# A two-helix minibinder against an oxidoreductase

## The covered surface

The binder covers a stretch of an oxidoreductase made of short helices and the loops beside them, where aromatic and aliphatic side chains lie among charged ones. All structures and binding changes described here come from computation, and none has been observed experimentally.

Target sequence, possibly a single domain of the enzyme: MPNKTGPNKTAETQTEAAEQTPVHVDHLIANGELAAENAWCVSYDEDTLPEQRPAFVPLSLWQANQDDDELAPLLTSDTELTAELAKQLGSSAAVAIDFPAFTDGRGYSIARLLRERHDYRGEVRAVGDVLVDQLDYMRRCGFNAMALRDDQHPDDALRALSFISVRYQPDVEERQALFERRLGTRD

Starting binder, 67 residues: MSIEELLERYLERLIYYLEQLIKQYDEERESGGYSEEDLEDLADFIILIINKIIRVIELYEYHKNNQ

Backbone model:
């Protein structure tokens, strides 16, 4: 039976329980493989540090608590990656970038700038609305860890298709030429 | 469920995703909410989804010919 009453246990006192509770995702793709476990949780609460460790926390909380080396910054997709911020991020072993929707393209740009312009060598992790179909492009942009959205189970038939797909990726020009030939035949 | 049916359902989801990505691209280009670099990254992702659709079609044809 569908259970879409949303906040079914929490009192309806405007408490954003999901935002106050750290999120842990079971399915982590790391270095091109399904990881055995994911130790990190993600907290979106901008006011309160989670008790759990290790944890990704909003940028402002990370900046205020850099003595805790089990905390790492969580960037929103609208984060402006200035040279000053990138320099500060260099002291963290990991950075998470939130995708508020799978259609949001801004997180790709942040990862690419971190890697290409600022030479960031730590972990760059995608969190939030992350579908299996984004993983190939995310790797190209510099992500090396992807926490899949809960409904993206890799043990279904769709996961089997992901294992079969794309063992070889031609460059963009070769792919575009192939695409143009296929579309040109639909007349 | 057969592999052909799974591939058909996956194709339907990929087409839906493609439609949503193209819609987002058009909306952000018109609104100016995305930079030129953000739009270029989204366009590259759209192309990657199109290529995946092509691959799924190829796998469907392969399974059909081998069964």
């Amino acid at each position: 039976m569908p259970n879409k009453t949303g906040p079914n246990k929490t009192a309806e006192t405007q408490t954003e329980a999901a935002e106050q509770t750290p999120v842990h995702v079971d399915h982590l793709i790391a270095n091109g493989e399904l990881a055995a476990e994911n130790a990190w949780c993600v907290s979106y609460d901008e006011d309160t540090l989670p008790e759990q460790r290790p944890a990704f926390v909003p940028l402002s909380l990370w900046q205020a608590n850099q003595d805790d080396d089990e905390l790492a910054p969580l960037l929103t997709s609208d984060t402006e990656l200035t040279a000053e911020l990138a320099k500060q991020l260099g002291s963290s072993a990991a950075v998470a970038i939130d995708f508020p929707a799978f259609t949001d393209g801004r997180g790709y740009s942040i990862a690419r700038l971190l890697r290409e312009r600022h030479d960031y060598r730590g972990e760059v992790r995608a969190v939030g609305d992350v579908l299996v179909d984004q993983l190939d492009y995310m790797r190209r942009c510099g992500f090396n860890a992807m926490a899949l959205r809960d409904d993206q189970h890799p043990d279904d038939a769709l996961r089997a298709l992901s294992f079969i797909s794309v063992r070889y990726q031609p460059d963009v020009e070769e792919r575009q030429a192939l695409f143009e030939r296929r579309l040109g035949t639909r007349d | 469920m057969s592999i052909e049916e799974l591939l058909e359902r996956y194709l339907e989801r990929l087409i839906y995703y493609l439609e949503q990505l193209i819609k987002q691209y058009d909306e952000e280009r018109e609104s100016g909410g995305y930079s030129e670099e953000d739009l270029e990254d989204l366009a590259d992702f759209i192309i990657l989804i199109i290529n995946k659709i092509i691959r799924v079609i190829e796998l469907y044809e392969y399974h059909k010919n081998n069964q």

At one end of the site, a target loop carries F102 and T103 into a helix bearing G105, R106, Y108, S109 and R112. The middle holds D133, Q134, D136, Y137 and R140, and the other end holds F163, I164 and Y168. The binder's first helix lies against F102, T103 and D133, while its second runs from R106 past Y137 to I164. Each design is compared with the incumbent, the best design up to that point.

## Along the two helices

The first design combines L42V and F45M. Binder L42 only grazes target T103, whereas F45 rests against Y108, D133, Q134 and Y137. Computed binding goes down, and the starting design stays. The variant has no reliable pose, so its contacts are unknown. Losing a broad ring amid target aromatics is a plausible cost, but the two changes cannot be separated.

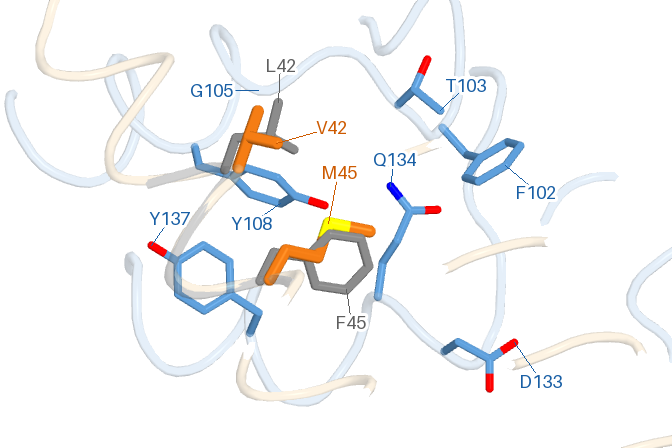
F45M and L42V overlaid on the earlier pose near target T103, Y108 and Y137, with old side chains gray, new ones orange and target residues blue. In every panel, a dashed line is a polar contact in that particular model; the text follows the consensus of the predictions, so the two can differ.

E37K comes with I54M. Binder E37 sits at the fringe of target S109 and R112, and I54 has no lasting contact. The pair is predicted to be severely damaging and is dropped. No dependable pose emerges. A lysine near R112 could be repelled, though methionine might also disturb the binder's own packing.

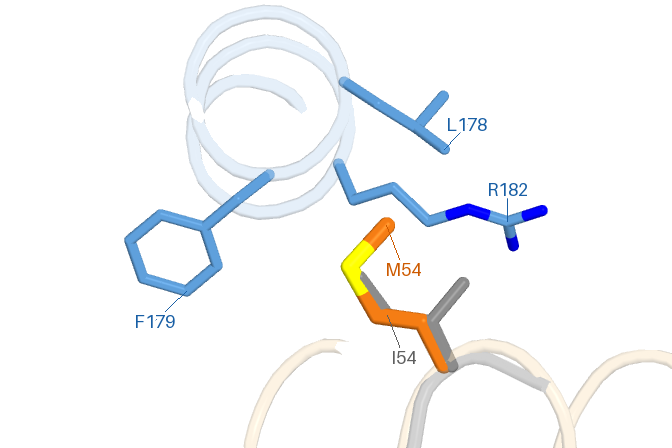
I54M overlaid on the earlier pose, with target L178, F179 and R182.

L14T and E58Q alter binder residues that just brush target D133 and R182, respectively. The modelled interface deteriorates, leaving the incumbent in place. The variant cannot be positioned with confidence, and such faint original contacts do little to explain the loss.

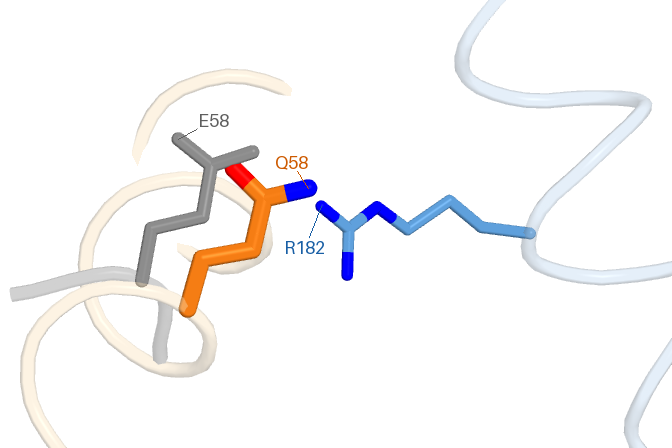
E58Q overlaid on the earlier pose beside target R182.

## Beside the F102 to R106 stretch

The next design pairs D38Q with L42Y. Binder D38 lies against target R106 and hydrogen-bonds to S109, while L42 hardly reaches T103. Computed binding goes up sharply, and this becomes the incumbent.

Y42 hydrogen-bonds to the backbone of T103 and packs against G105, whereas Q38 only skims its former partners. Binder R13, Y34 and L48 gain packing against D133, G105 and R140, respectively. Binder Y10 loses its hydrogen bond to D133, and D41 loses its Y108 contact and a hydrogen bond to Y137. Glycine leaves room for a ring to approach the backbone, so tyrosine is an attractive explanation, although neither change is tested alone.

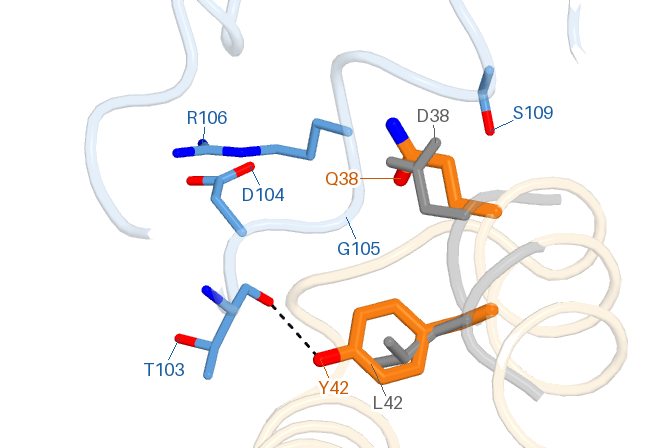
D38Q and L42Y with target T103, G105, R106 and S109.

Q20K changes a first-helix residue that leans on target F102. It is predicted to be advantageous and is carried forward. K20 keeps that contact, and distant binder L7 now meets F163. Lysine's long, positively tipped chain can suit an aromatic face, but the contacts alone do not establish why it helps.

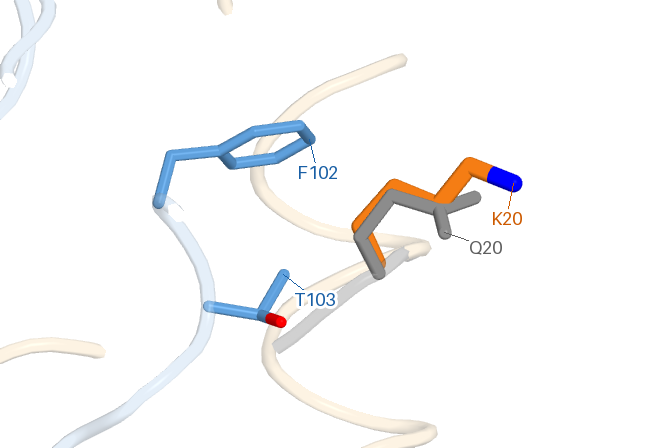
Q20K beside target F102 and T103.

## Around D136 and Y137

I3R and K52L are made together. Binder I3 touches target F163, and K52 both packs against D136 and forms a salt bridge with it. The changes are predicted to diminish binding and are not kept. R3 has no stable partner, while L52 turns to I164. Leucine cannot balance the charge of D136, which may contribute to the loss.

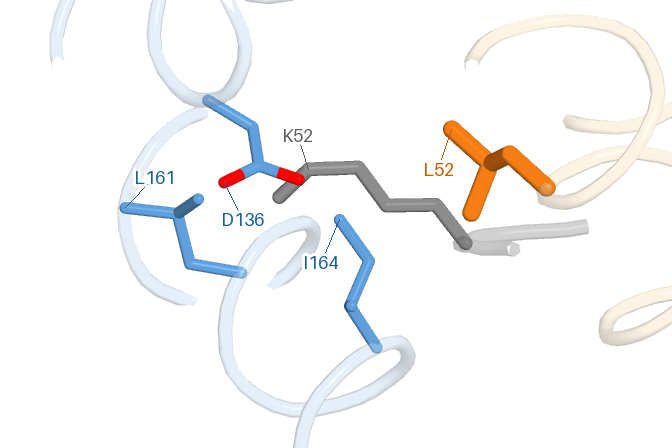
K52L with target D136, L161 and I164.

I3F and K52W put aromatic rings at the same positions, again replacing the F163 contact and the D136 salt bridge. The modelled interface deteriorates greatly, so the incumbent stands. F3 finds no steady contact, and W52 lies against D136 and I164 without a charge to offer. Binder Y10 also leaves A160, and L48 leaves Y137. Bulk seems a poor substitute for the ion pair, though position 3 changes in both designs.

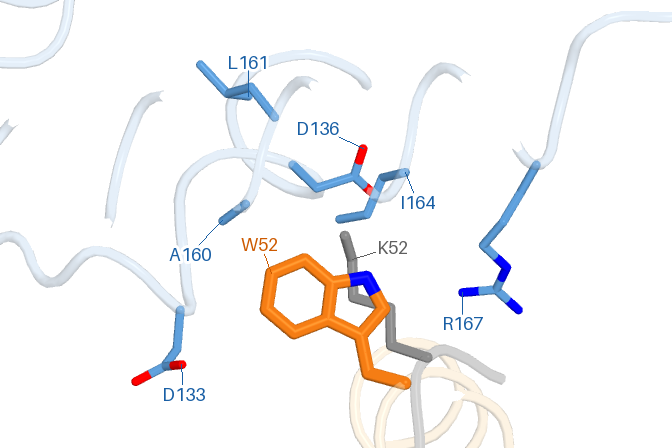
K52W among target D133, D136, I164 and R167.

D44I accompanies I49R. Binder D44 rests on target Y137, and I49 barely reaches D133. The combination is predicted to be tolerated, with no gain to justify keeping it. In a shifted pose, I44 still meets Y137, R49 hydrogen-bonds to the D133 backbone, and Q38 settles against R106. The first helix loses its contacts with F163 and A160, so gains and losses may cancel.

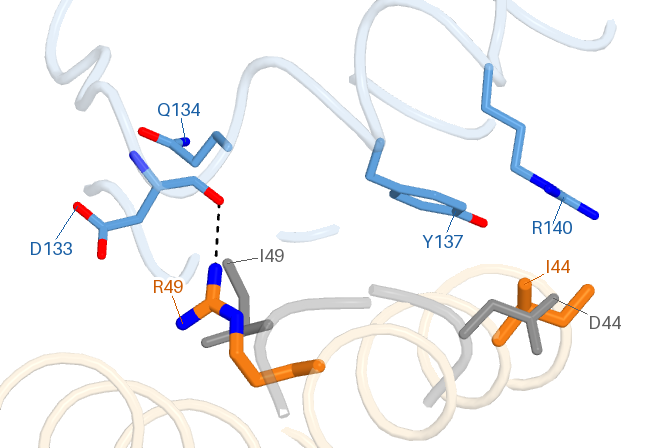
D44I and I49R with target D133, Q134, Y137 and R140.

## The ends of the site and its center

Y34D and L59M act at opposite ends of the interface. Binder Y34, in the connecting loop, hydrogen-bonds to the backbone of target G105 and packs against G105 and R106. L59 touches F163. The pair is predicted to destabilize the complex strongly and is discarded. There is no trustworthy pose to inspect. Aspartate lacks tyrosine's reach and flat surface, a possible cause that cannot be separated from L59M.

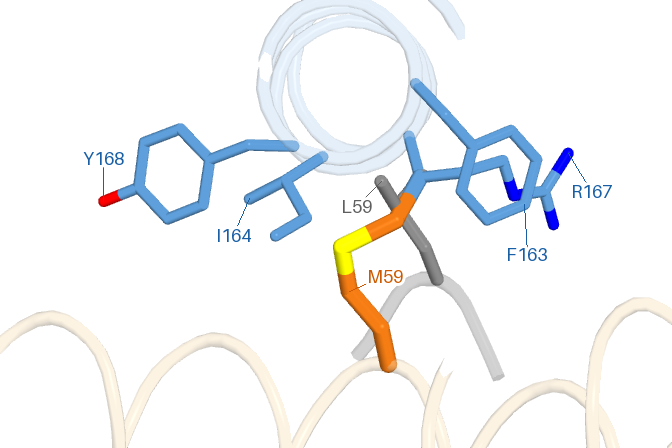
L59M with target F163, I164, R167 and Y168.

L6R changes a binder residue with no consistent target contact. Computed binding is essentially unchanged, and the incumbent remains. R6 finds no partner either, which probably explains the indifference. Binder Y42 gains packing on T103, while L7, Y10 and R13 lose packing on F163, A160 and D133, respectively.

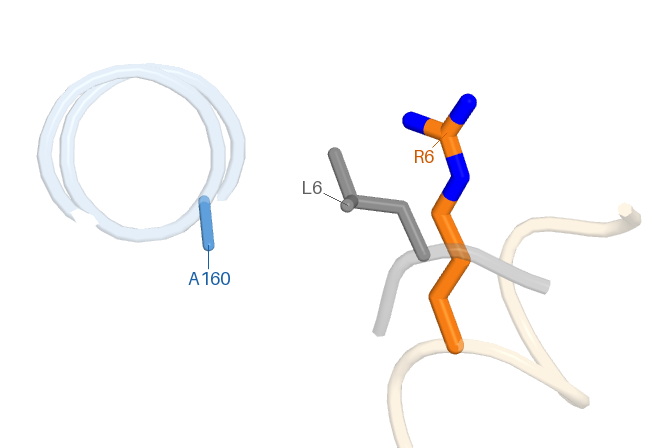
L6R with target A160.

K52Y and R55M remove positive charges from the second helix, where K52 pairs with target D136 and R55 lies against I164. Computed binding drops steeply, and neither change is retained. The pose moves: Y52 hydrogen-bonds to D136 and packs against it, Y137 and R140, while M55 meets Y168. The first helix rearranges too, with Y16 replacing K20 on F102. As with leucine and tryptophan, the loss may reflect the missing salt bridge, which a neutral hydrogen bond need not replace.

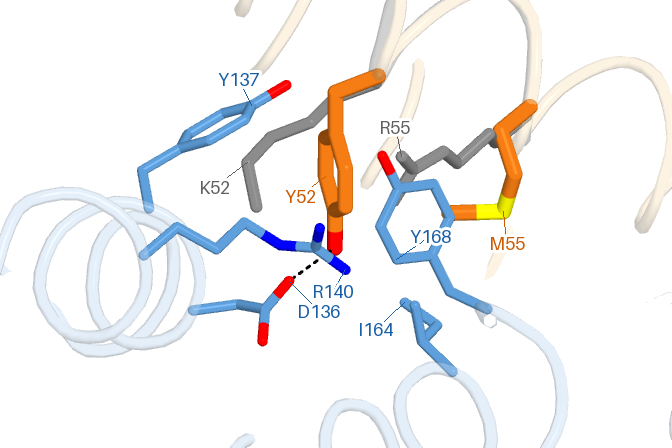
K52Y and R55M with target D136, Y137, R140, I164 and Y168, the old binder overlaid on the new pose.

L6R returns alongside L48N. Binder L6 has no regular partner, and L48 lies against target D136, Y137 and R140. This design is predicted to boost binding and becomes the incumbent, with both changes retained.

N48 hydrogen-bonds to D136 while staying against Y137, and R6 remains unengaged. Binder K52 gains a hydrogen bond to the D133 backbone and R55 reaches F163, as the first helix releases F163 and A160. Because L6R alone is neutral, L48N is the likely source of the gain. A small amide presumably suits this charged patch better than leucine, which covers polar groups without bonding to them.

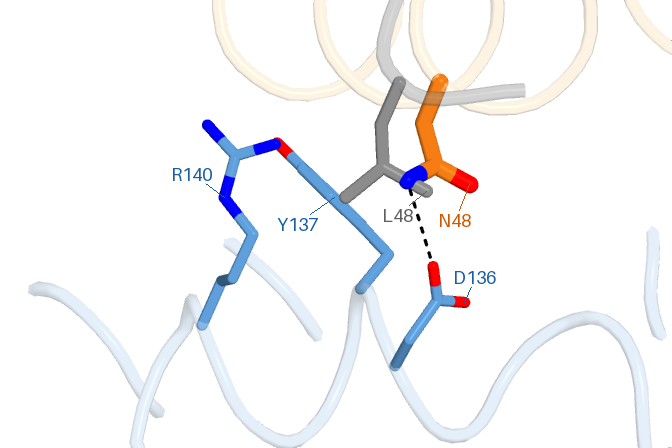
L48N with target D136, Y137 and R140.

## The F163 and T103 flanks

R55K shortens a binder side chain that rests on target F163 and Y168. The change is predicted to be tolerated but brings no benefit and is left out. The pose shifts, and K55 keeps only the F163 contact. A long, positive side chain appears sufficient here.

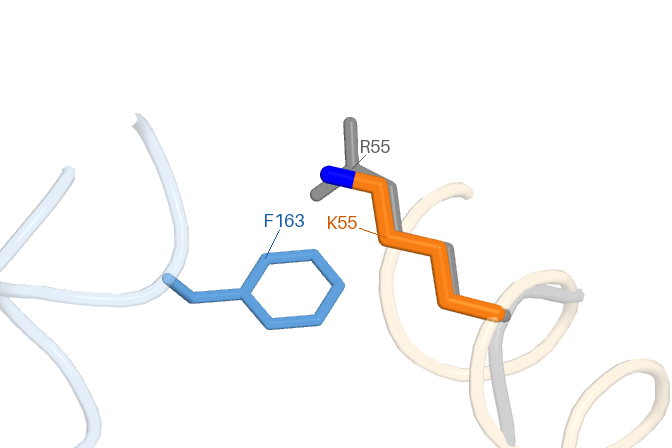
R55K beside target F163, with the old binder overlaid on the new pose.

Y17T is paired with Q24K. Binder Y17 spans target F102, L131 and D133, and Q24 touches T103. The modelled interface deteriorates, and the incumbent holds. T17 hydrogen-bonds to D133 but no longer covers F102 or L131. K24 stays on T103, while R55 loses F163. The uncovered hydrophobic surface is a likely cost.

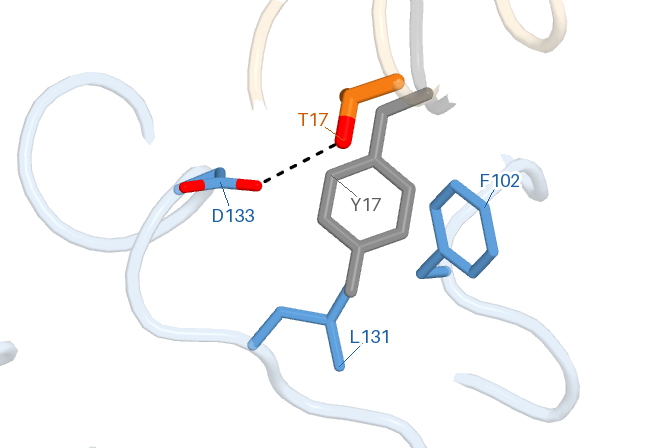
Y17T with target F102, L131 and D133.

Q38H and R55H introduce histidines where binder Q38 skims target R106 and S109 and where R55 lies on F163 and Y168. The design is predicted to be highly damaging and is set aside. Its pose is too uncertain to read. Histidine is shorter than arginine or lysine and mostly neutral, which could matter at 55, but position 38 may be equally responsible.

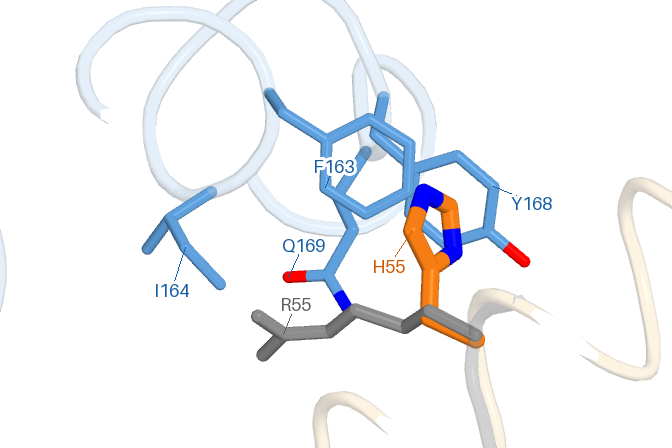
R55H overlaid on the earlier pose near target F163, I164 and Y168.

L59E puts an acid where binder leucine touches target F163. Computed binding holds about level, so the change is not adopted. In a shifted pose, E59 packs against R167 and forms a salt bridge with it. Binder L7 regains F163 as R55 loses it. An ion pair at the rim may only repay the packing given up.

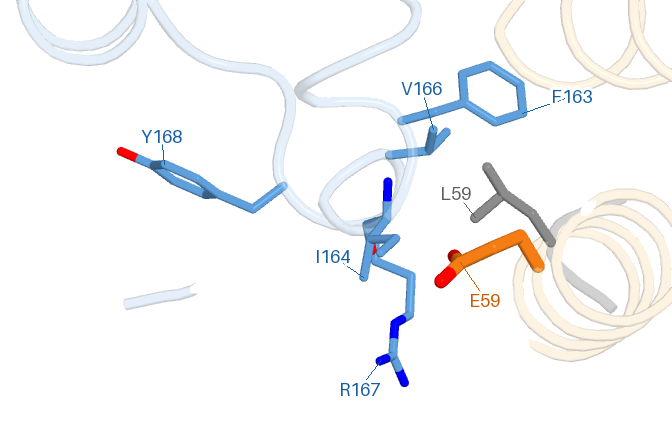
L59E with target F163, I164, R167 and Y168.

Q24K is now made alone, at the binder position touching target T103. It is predicted to be neutral, and Q24 stays. K24 preserves the contact in a shifted pose, Y17 gains a hydrogen bond to D133, and R55 leaves F163. This points to Y17T as the likely liability in their earlier pairing.

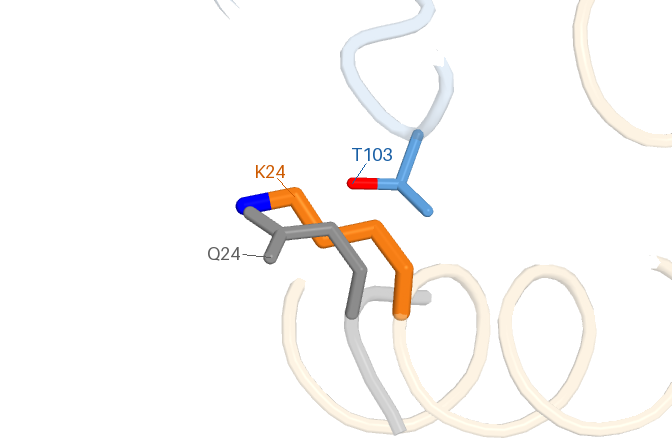
Q24K beside target T103.

Y17T is also combined with Y34W. Binder Y17 covers target F102, L131 and D133, while Y34 hydrogen-bonds to the G105 backbone and rests on R106. The pair is predicted to destabilize the complex and is not kept. The pose shifts, leaving T17 scarcely in contact with D133. W34 packs against D104 and R106 without the backbone bond, and binder K52 loses its salt bridge to D136. Since Y17T is already suspect, the effect of tryptophan is unresolved.

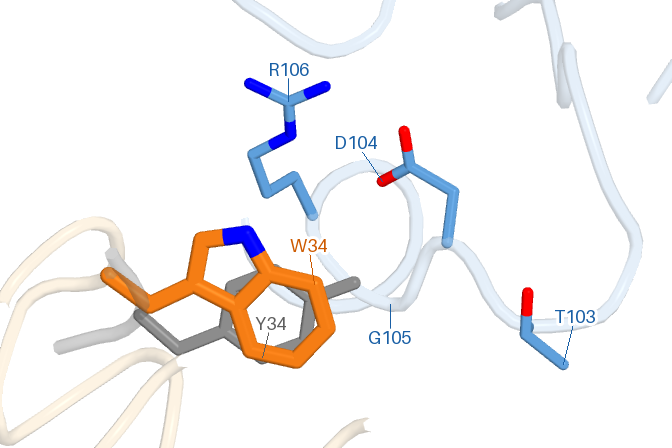
Y34W with target T103, D104, G105 and R106.

## What the target wants

The best design carries L6R, Q20K, D38Q, L42Y and L48N. Its modelled interface is confident, and its computed binding is far better than that of the start.

Final binder: MSIEERLERYLERLIYYLEKLIKQYDEERESGGYSEEQLEDYADFIINIINKIIRVIELYEYHKNNQ

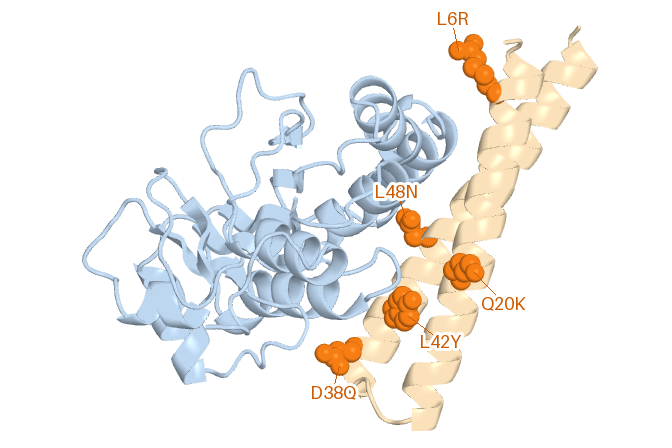
The final complex, with the target pale blue, the binder pale orange and side chains that differ from the start as orange spheres.

Around the target's F102 to R106 stretch, the predictions favor aromatic cover and backbone hydrogen bonds: binder Y17 over F102 and L131, Y34 at G105, and Y42 at T103. Lysine is preferred to glutamine at binder position 20, against F102.

In the center, they favor polar partners for target D136, namely a small amide at binder position 48 and a positive charge at 52, beside F45 packed against Y108 and Y137. The final model also pairs binder R13 with D133, E37 with R117, and D41 with R112, though none is tested individually. Near F163, arginine or lysine serves at position 55. Positions 6, 24 and 59 accept the charged replacements tried singly.

The predictions argue against shrinking Y17 and, less firmly because the evidence comes from paired changes, against replacing Y34 or F45, reversing the charge of E37, or putting a neutral side chain at 52 or 55. An added hydrogen bond or salt bridge is not enough by itself to raise computed binding, particularly when existing packing is lost along the way.